# Mutating a nanobody against a Pseudomonas DUF2513 protein

The target, a DUF2513 domain-containing protein from Pseudomonas: MKRDNKLVFDVLAFIESTDTTYGPTLSEVLQAICSQRGVREGGDAEEVLIDRIIYHLDILETGNLVTQSADDMCDNDPEQIYYQLTWTGHDQLDALRMAGGFR

The starting nanobody: QVQLQESGGGLVQAGGSLRLSCAASGNIFNTLREGWYRQAPGKERELVAGIYSSGSTSYADSVKGRFTISRDNAKNTVYLQMNSLKPEDTAVYYCAVSNIERQGPLSLKRYWGQGTQVTVSS

Predicted complex (target, then binder):
């Protein structure tokens, strides 16, 4: 799966926009991005987008742009997995806004 | 690893009502979304109604206002209340769950029930 800079921007921007200290849950990220993209719920396009969002969250974490927080007993519960931007994640989001014209 | 059992299907006259149930067993604490899908002969399977772990619901345009999805967390059971049924609603109805699974990275995995027939006669 190829990295998608528009999707990276949308995910980082959503995490930044969340008004909590611990960030949004996995479920909240998935629902927000799917809603923003206007994909038909339950259709093949939504399922593909969810897989892509999950992939991008994983590589954003391994790239140290976000941190994933979960209790070991809840580490696959989409309501108990949280995401926060790192300092570098904020810098990358700012760079994408300046270079790409994303809004 | 997750098993789903649908019930409540059958034959009903147009304008009637049915309530479908989907009982889940196995590891279900990692569910992202549960849903009802249907497939009529010669057609593709389509989402009818879905409910996210957050409680948010969604419906196909063709069933809005007539069908209601709900969840009983104590029984691990999802329901589809179908009112004002039409012959066009005739299909095999499938329950599905989408779970978040971790094998190092996270992934989405979908599990399907065997289906229950709903037949709406005029």
């Amino acid at each position: 799966m190829k990295r998608d800079n528009k999707l990276v921007f949308d995910v980082l921007a959503f995490i930044e926009s969340t008004d909590t200290t611990y960030g949004p849950t996995l479920s909240e990220v998935l629902q927000a991005i799917c809603s923003q993209r206007g994909v038909r719920e339950g259709g093949d396009a939504e399922e593909v987008l969810i897989d892509r969002i999950i992939y991008h969250l994983d590589i954003l974490e391994t790239g140290n742009l976000v941190t994933q927080s979960a209790d070991d007993m809840c580490d696959n519960d989409p309501e108990q997995i949280y995401y926060q931007l790192t300092w570098t994640g904020h810098d990358q989001l700012d760079a994408l806004r300046m270079a790409g014209g994303f809004r | 690893q997750v098993q789903l059992q649908e019930s409540g299907g059958g034959l009903v006259q147009a304008g009637g009502s049915l309530r479908l149930s989907c009982a889940a067993s196995g590891n279900i604490f990692n569910t992202l979304r549960e849903g009802w899908y249907r497939q009529a002969p010669g057609k593709e399977r389509e989402l009818v109604a879905g409910i996210y772990s957050s409680g948010s619901t969604s419906y196909a345009d063709s069933v809005k206002g007539r069908f209601t999805i709900s969840r009983d967390n104590a029984k691990n059971t999802v329901y589809l209340q179908m009112n004002s049924l039409k012959p066009e609603d005739t299909a095999v109805y499938y329950c599905a769950v989408s779970n978040i699974e971790r094998q190092g990275p996270l992934s989405l995995k979908r599990y399907w029930g065997q289906g229950t027939q709903v037949t709406v006669s005029s």

The site spans target helices bearing Leu26, Gln31, Glu46, Glu47 and Ile50, strand residue Gln68, and loops around Glu41 and from Asp75 to Ile81. It mixes acidic side chains with nonpolar patches. The nanobody meets it mainly through its three binding loops, CDR1, CDR2 and CDR3.

Numbering is sequential along each chain, without an antibody scheme, and mutations are always in the nanobody. All structures and outcomes here are computed rather than measured.

## Arginine 33 to lysine

Arg33, in CDR1, forms a salt bridge with target Glu46. Changing it to lysine is likely a wash. Lysine keeps that bridge and also reaches target Glu47, suggesting that either positive side chain serves. The starting design remains the running best.

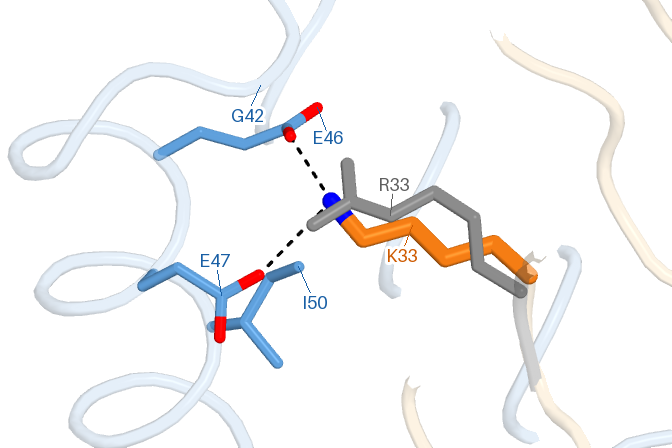
Arginine 33 to lysine near target Glu46 and Glu47, with the old side chain gray, the new one orange and target residues blue. The close-ups each come from a single predicted structure, whose polar contacts are dashed; the description keeps to bonds found in a majority of the models.

## Leucine 32 to methionine, isoleucine 100 to asparagine, proline 105 to leucine

Leu32 in CDR1 rests against target Ser27, Leu30 and Pro78. In CDR3, Ile100 contacts target Leu26, Asn76 and Pro78, while Pro105 grazes target Asp58. Predicted binding by this variant falls far behind the running best, with no reliable placement on the target. Polar asparagine may suit Ile100's largely nonpolar surroundings poorly, but any of the mutations could be responsible.

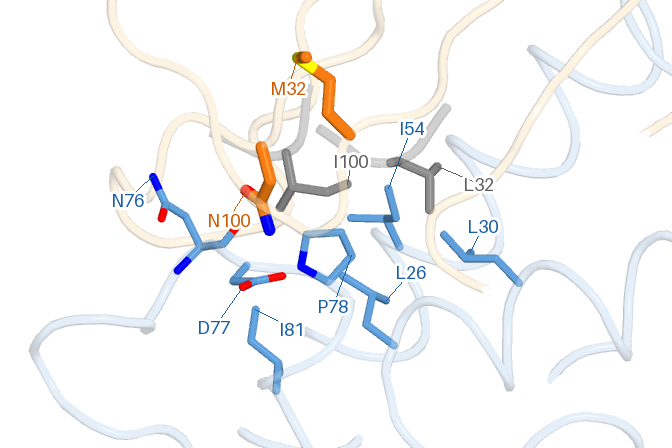
Leucine 32 to methionine and isoleucine 100 to asparagine, overlaid on the earlier pose, near target Leu26, Leu30 and Pro78.

## Serine 54 to glutamine

Ser54, in CDR2, hydrogen-bonds through its backbone to target Glu79. Glutamine appears inconsequential for predicted binding and is not kept. It also hydrogen-bonds to Glu79 and lies against it, so the longer side chain seems to add little.

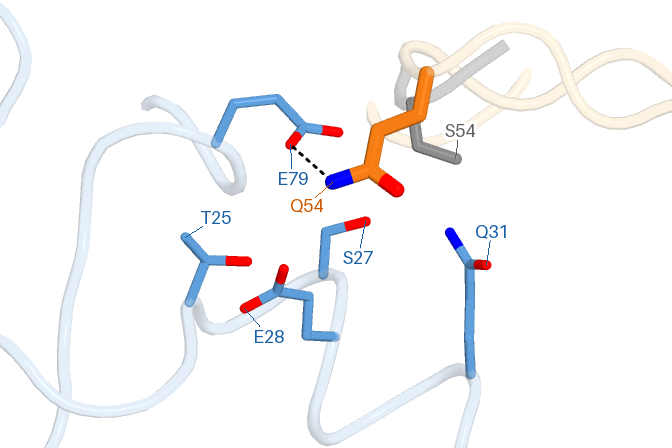
Serine 54 to glutamine near target Gln31 and Glu79.

## Asparagine 30 to glycine

Asn30, in CDR1, leans on target Asn76. Glycine makes predicted binding stronger, and this design becomes the running best. Gly30 only brushes target Asn76, Asp77 and Pro78, but the backbone of nanobody Ile100 gains a hydrogen bond to Asn76. Removing the side chain may let the loops settle together more comfortably.

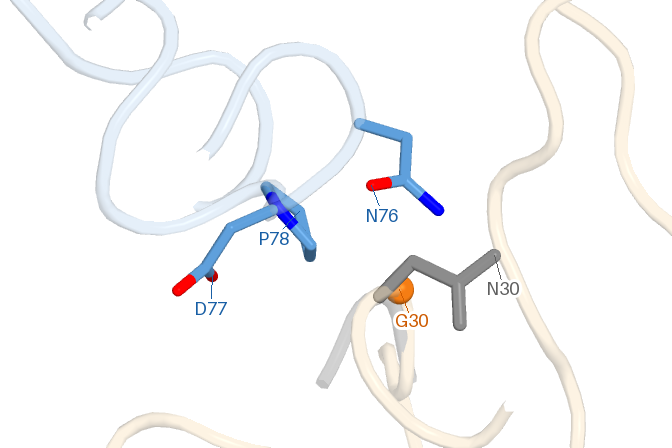
Asparagine 30 to glycine near target Asn76, Asp77 and Pro78.

## Glycine 30 to glutamate, tyrosine 52 to aspartate, serine 58 to aspartate

Gly30 skims the target's Asn76 loop. In CDR2, Tyr52 lies against target Gln31 and hydrogen-bonds to Glu46, while Ser58 hydrogen-bonds to target Glu41. These mutations are likely a major setback, and no dependable pose emerges. Each brings negative charge near acidic target residues, making repulsion plausible, though their separate effects are unknown.

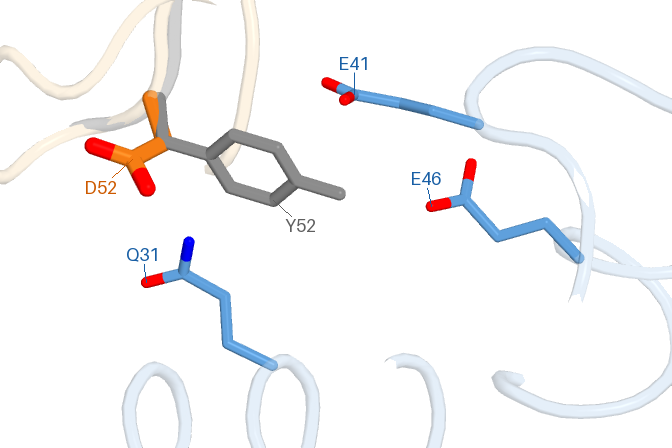
Tyrosine 52 to aspartate, overlaid on the earlier pose, near target Gln31, Glu41 and Glu46.

## Arginine 102 to serine, leucine 106 to methionine

In CDR3, Arg102 hydrogen-bonds to target Gln68 and the backbone of Asp75, and forms a salt bridge with Asp75. Leu106 contacts target Ile81. Modelled binding by this variant trails the running best. Ser102 retains only a hydrogen bond to Asp75, and Met106 shifts to target Ile54. New contacts from nanobody Leu108 to target Glu47 and Asp51 apparently cannot make up the difference.

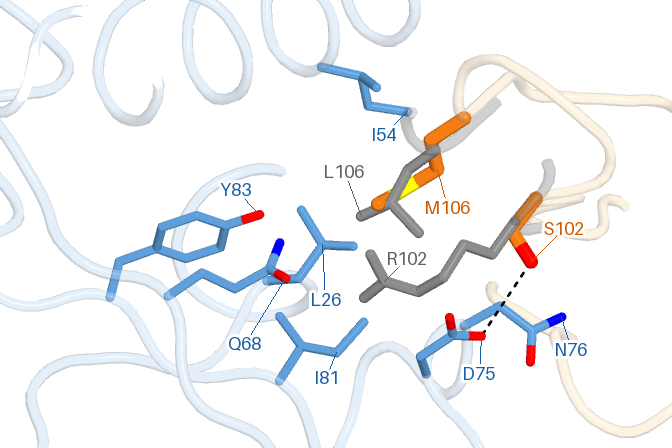
Arginine 102 to serine and leucine 106 to methionine near target Ile54, Gln68, Asp75 and Ile81.

## Glycine 30 to tyrosine, isoleucine 100 to asparagine

Gly30 sits lightly against the target's Asn76 loop, while Ile100 contacts target Leu26 and Pro78 and bonds through its backbone to Asn76. The pair appears severely detrimental to predicted binding, leaving the pose uncertain. Both designs containing Asn100 have now fared badly, although crowding by tyrosine could also explain this one.

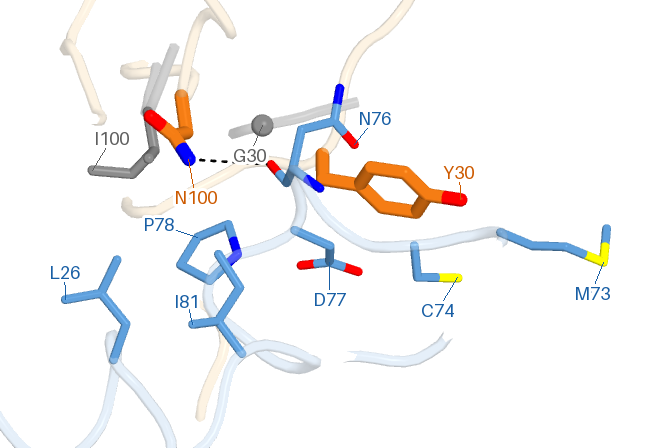
Glycine 30 to tyrosine and isoleucine 100 to asparagine near target Leu26, Asn76 and Pro78.

## Arginine 102 to glycine

Arg102, which links target Gln68 and Asp75, now changes alone. Glycine makes predicted binding weaker. Its backbone bonds to target Asn76, but the arginine's contacts vanish, as do nanobody Ile100's bond to Asn76 and Leu106's packing against target Ile81. Arginine therefore seems to help hold its CDR3 neighbors in position.

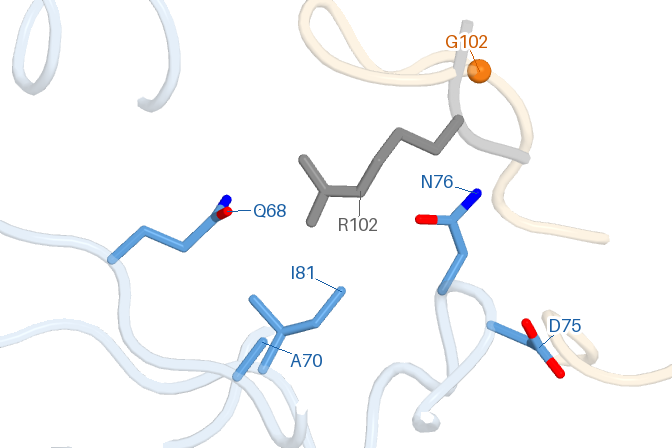
Arginine 102 to glycine near target Gln68, Asp75 and Asn76.

## Serine 53 to lysine, serine 54 to asparagine, leucine 106 to tryptophan

Both CDR2 serines hydrogen-bond to target Glu79, and Leu106 touches target Ile81. This combination is likely a large setback, with no convincing complex predicted. Lysine might seem a natural partner for glutamate, but it and tryptophan are bulkier than the residues they replace, and either may not fit.

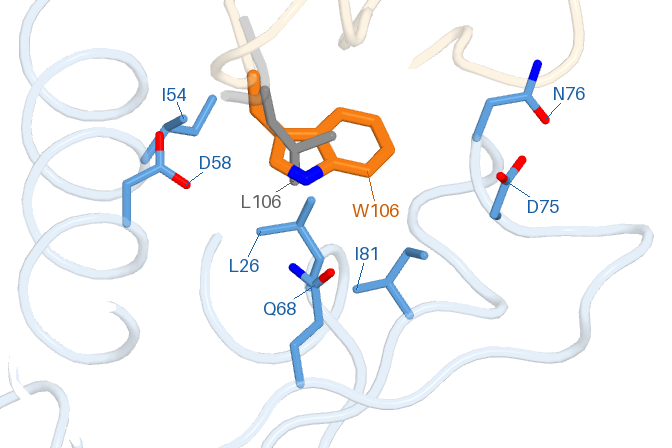
Leucine 106 to tryptophan near target Leu26, Ile54 and Ile81.

## Leucine 106 to isoleucine

Leu106 makes its nonpolar contact with target Ile81. Predicted binding by the isoleucine variant resembles that of the running best, so leucine stays. Ile106 nestles against target Leu26 and Ile54 instead, apparently trading one hydrophobic contact for a comparable arrangement.

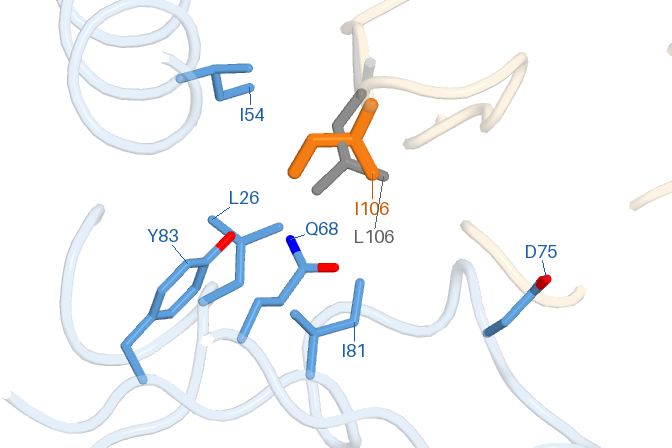
Leucine 106 to isoleucine near target Leu26, Ile54 and Ile81.

## Arginine 33 to threonine, arginine 110 to tyrosine

Arg33 pairs with target Glu46, while Arg110 in CDR3 now only grazes target Glu47. The mutations appear highly detrimental to predicted binding, and the nanobody has no trustworthy placement. Both remove positive charge facing an acidic helix, which may explain the loss.

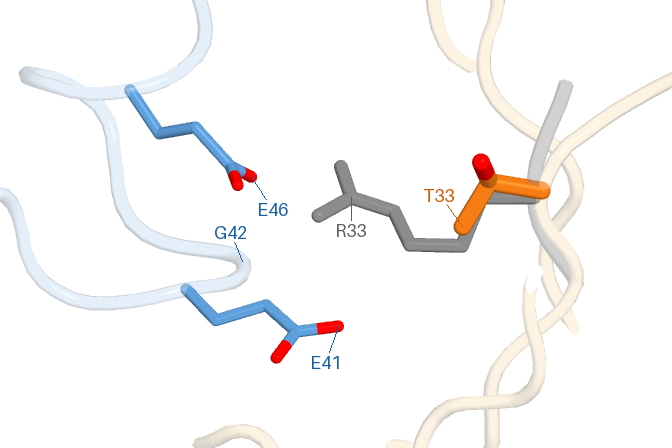
Arginine 33 to threonine, overlaid on the earlier pose, near target Glu41, Gly42 and Glu46.

## Phenylalanine 29 to threonine, serine 54 to threonine, arginine 102 to glutamate

Phe29 in CDR1 brushes target Asn76 and Asp77, Ser54 bonds to target Glu79, and Arg102 engages target Gln68 and Asp75. Together, the mutations make predicted binding much weaker. Thr29 hydrogen-bonds to Asn76 and Thr54 preserves the backbone bond, but Glu102 puts negative charge beside Asp75. That repulsion is the leading suspect, consistent with the other replacements of Arg102.

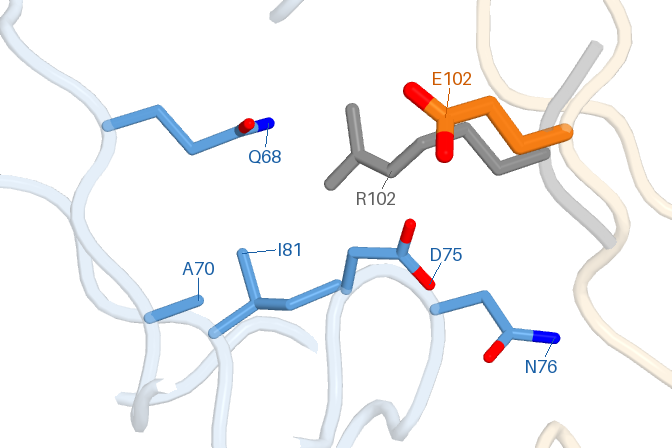
Arginine 102 to glutamate near target Gln68 and Asp75.

## Arginine 33 to lysine, serine 56 to methionine, leucine 106 to phenylalanine

Arg33 bridges to target Glu46, Ser56 in CDR2 skims target Gln31, and Leu106 meets target Ile81. This design is likely a major setback and yields no reliable pose. Lys33 was tolerated alone, so suspicion falls on the other mutations. Both designs with an aromatic ring at 106 have fared badly, though neither isolates it.

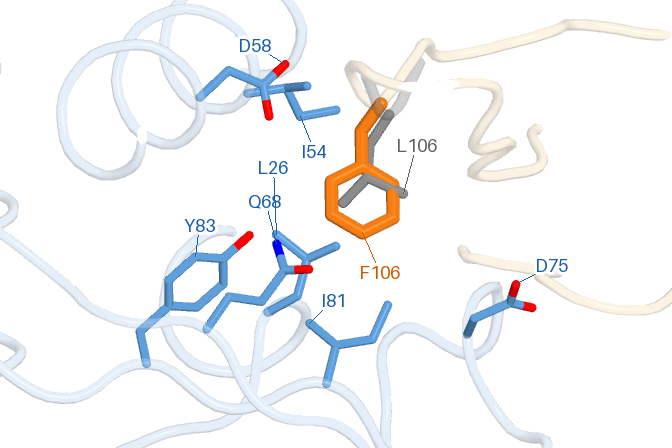
Leucine 106 to phenylalanine near target Leu26, Ile54 and Ile81.

## Arginine 33 to threonine, serine 107 to aspartate, arginine 110 to tyrosine

Arg33 pairs with target Glu46, while CDR3's Ser107 and Arg110 lightly touch target Ile54 and Glu47, respectively. Predicted binding by this variant lags far behind the running best, again without a credible pose. The arginine replacements already fared this badly together, so we learn little about aspartate.

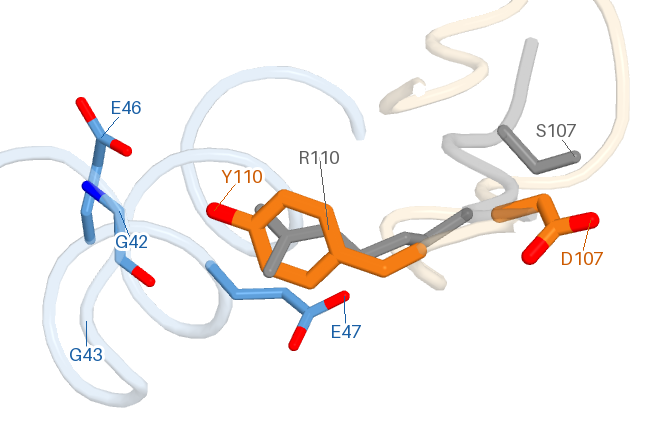
Serine 107 to aspartate and arginine 110 to tyrosine, overlaid on the earlier pose, with target Glu46 and Glu47.

## Glycine 30 to valine

Gly30 has only glancing contact with target Asn76, Asp77 and Pro78. Valine appears strongly detrimental to predicted binding, even though it packs against Asn76 and Asp77. More contact is not always better: a branched side chain may crowd the target loop or restrict a backbone shape that glycine allows.

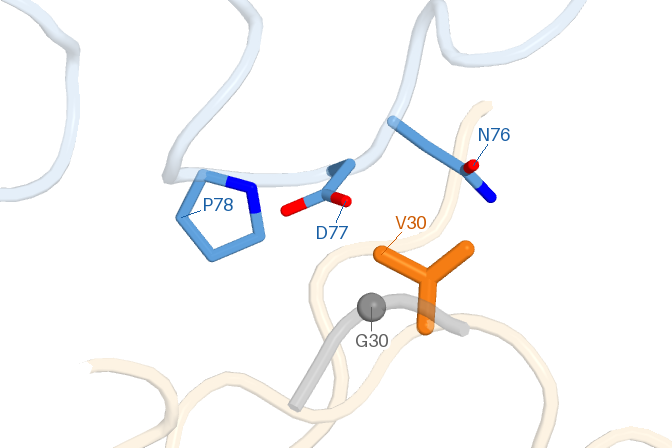
Glycine 30 to valine near target Asn76, Asp77 and Pro78.

## Serine 54 to asparagine

Ser54 reaches target Glu79 through its backbone. Asparagine makes predicted binding no different and is not kept. The backbone bond survives, which probably explains the tolerance. It also suggests that Lys53 or Trp106 drove the loss in the earlier design containing Asn54.

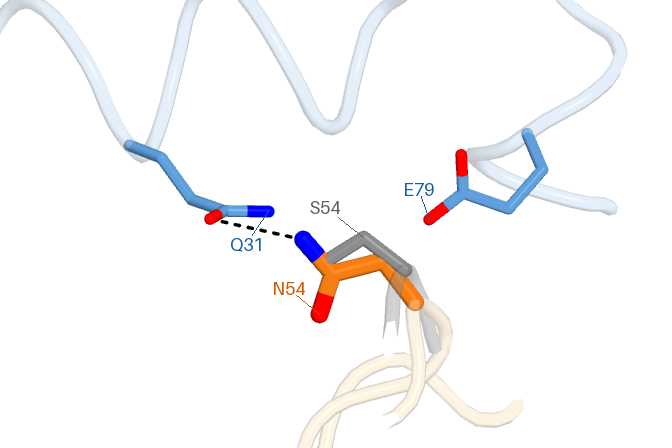
Serine 54 to asparagine near target Gln31 and Glu79.

## Glycine 30 to serine, serine 107 to threonine

Gly30 skims the target's Asn76 loop, and Ser107 grazes target Ile54. This pair is likely a setback. Ser30 presses against Asn76, Thr107 makes no lasting target contact, and nanobody Ile100 loses its backbone bond to Asn76. Even a small side chain at 30 may interfere, though threonine could contribute.

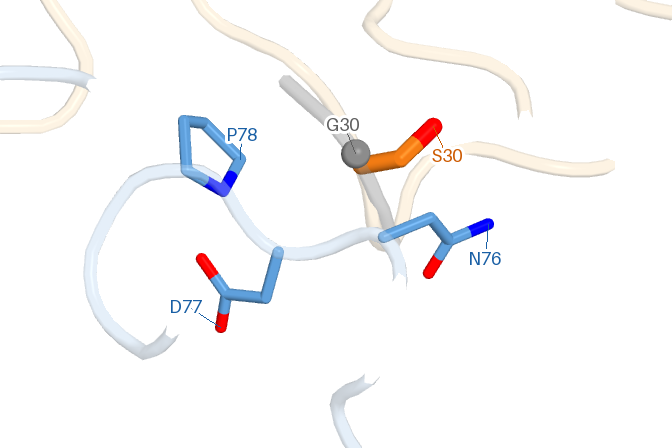
Glycine 30 to serine near target Asn76, Asp77 and Pro78.

## Threonine 31 to valine, proline 105 to glycine

Thr31 in CDR1 just reaches target Pro78, and Pro105 in CDR3 just reaches target Asp58. Predicted binding by this variant surpasses the running best, and both mutations carry forward. The contacts remain marginal and do not explain the gain. Altered loop shape or flexibility is one possibility.

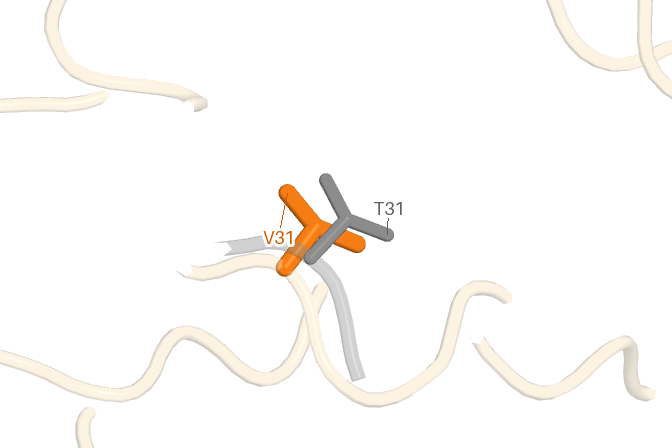
Threonine 31 to valine, with no target residue close enough to be drawn.

## Phenylalanine 29 to serine, leucine 32 to tyrosine, leucine 108 to lysine

Phe29 brushes target Asn76 and Asp77, Leu32 lies against target Ser27, Leu30, Ile50 and Pro78, and Leu108 in CDR3 touches target Ile50. The combination appears beneficial to predicted binding and becomes the running best.

Ser29 hydrogen-bonds to Asn76, and Tyr32 extends leucine's packing to target Gln31. Lys108 keeps the Ile50 contact while forming salt bridges with target Glu47 and Asp51. Its hydrocarbon stem and charged tip plausibly suit this mixed surface, but no mutation can be credited alone. Nanobody Ser58 gives up its hydrogen bond to target Glu41.

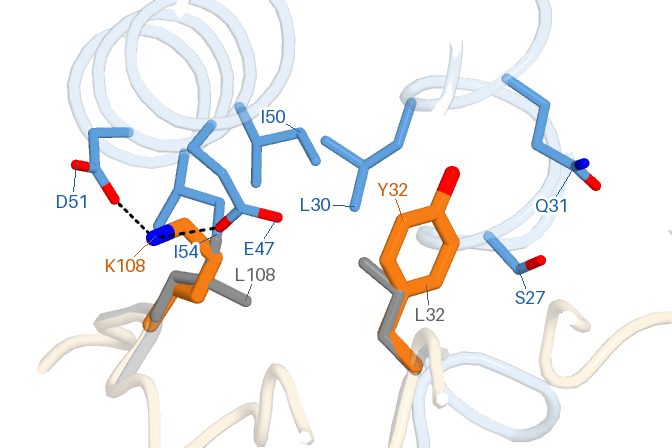
Leucine 32 to tyrosine and leucine 108 to lysine near target Gln31, Glu47, Ile50 and Asp51.

## The resulting nanobody

The best design overall: QVQLQESGGGLVQAGGSLRLSCAASGNISGVYREGWYRQAPGKERELVAGIYSSGSTSYADSVKGRFTISRDNAKNTVYLQMNSLKPEDTAVYYCAVSNIERQGGLSKKRYWGQGTQVTVSS

It carries Ser29, Gly30, Val31, Tyr32, Gly105 and Lys108. Its interface is modelled with confidence, and its predicted binding is far better than at the start.

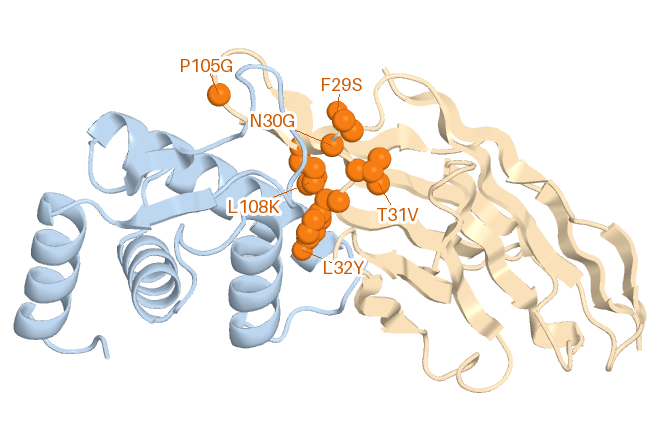
The final complex, with the target pale blue, the nanobody pale orange and the changed side chains as orange spheres.

## What this target wants from a binder

The predictions favor positive charge facing the target's acidic helix: arginine or lysine at nanobody position 33 for Glu46, with Lys108 and Arg110 near Glu47. They also favor Arg102 against target Gln68 and Asp75, and glycine at 30 beside the target's Asn76 loop.

The favored design supplies packing through nanobody Tyr32, Tyr52, Ile100 and Leu106, though isoleucine does about as well at 106. Nanobody Ser53 and the backbone at 54 hydrogen-bond to target Glu79, with glutamine or asparagine tolerated at 54. Ser29, Val31, Tyr32, Gly105 and Lys108 are supported only in combination.

The clearest things to avoid are a side chain at 30, especially valine, and the loss of Arg102. Designs with several mutations also caution against negative charge near target acids, removing Arg33 and Arg110 together, asparagine at 100 and aromatic bulk at 106.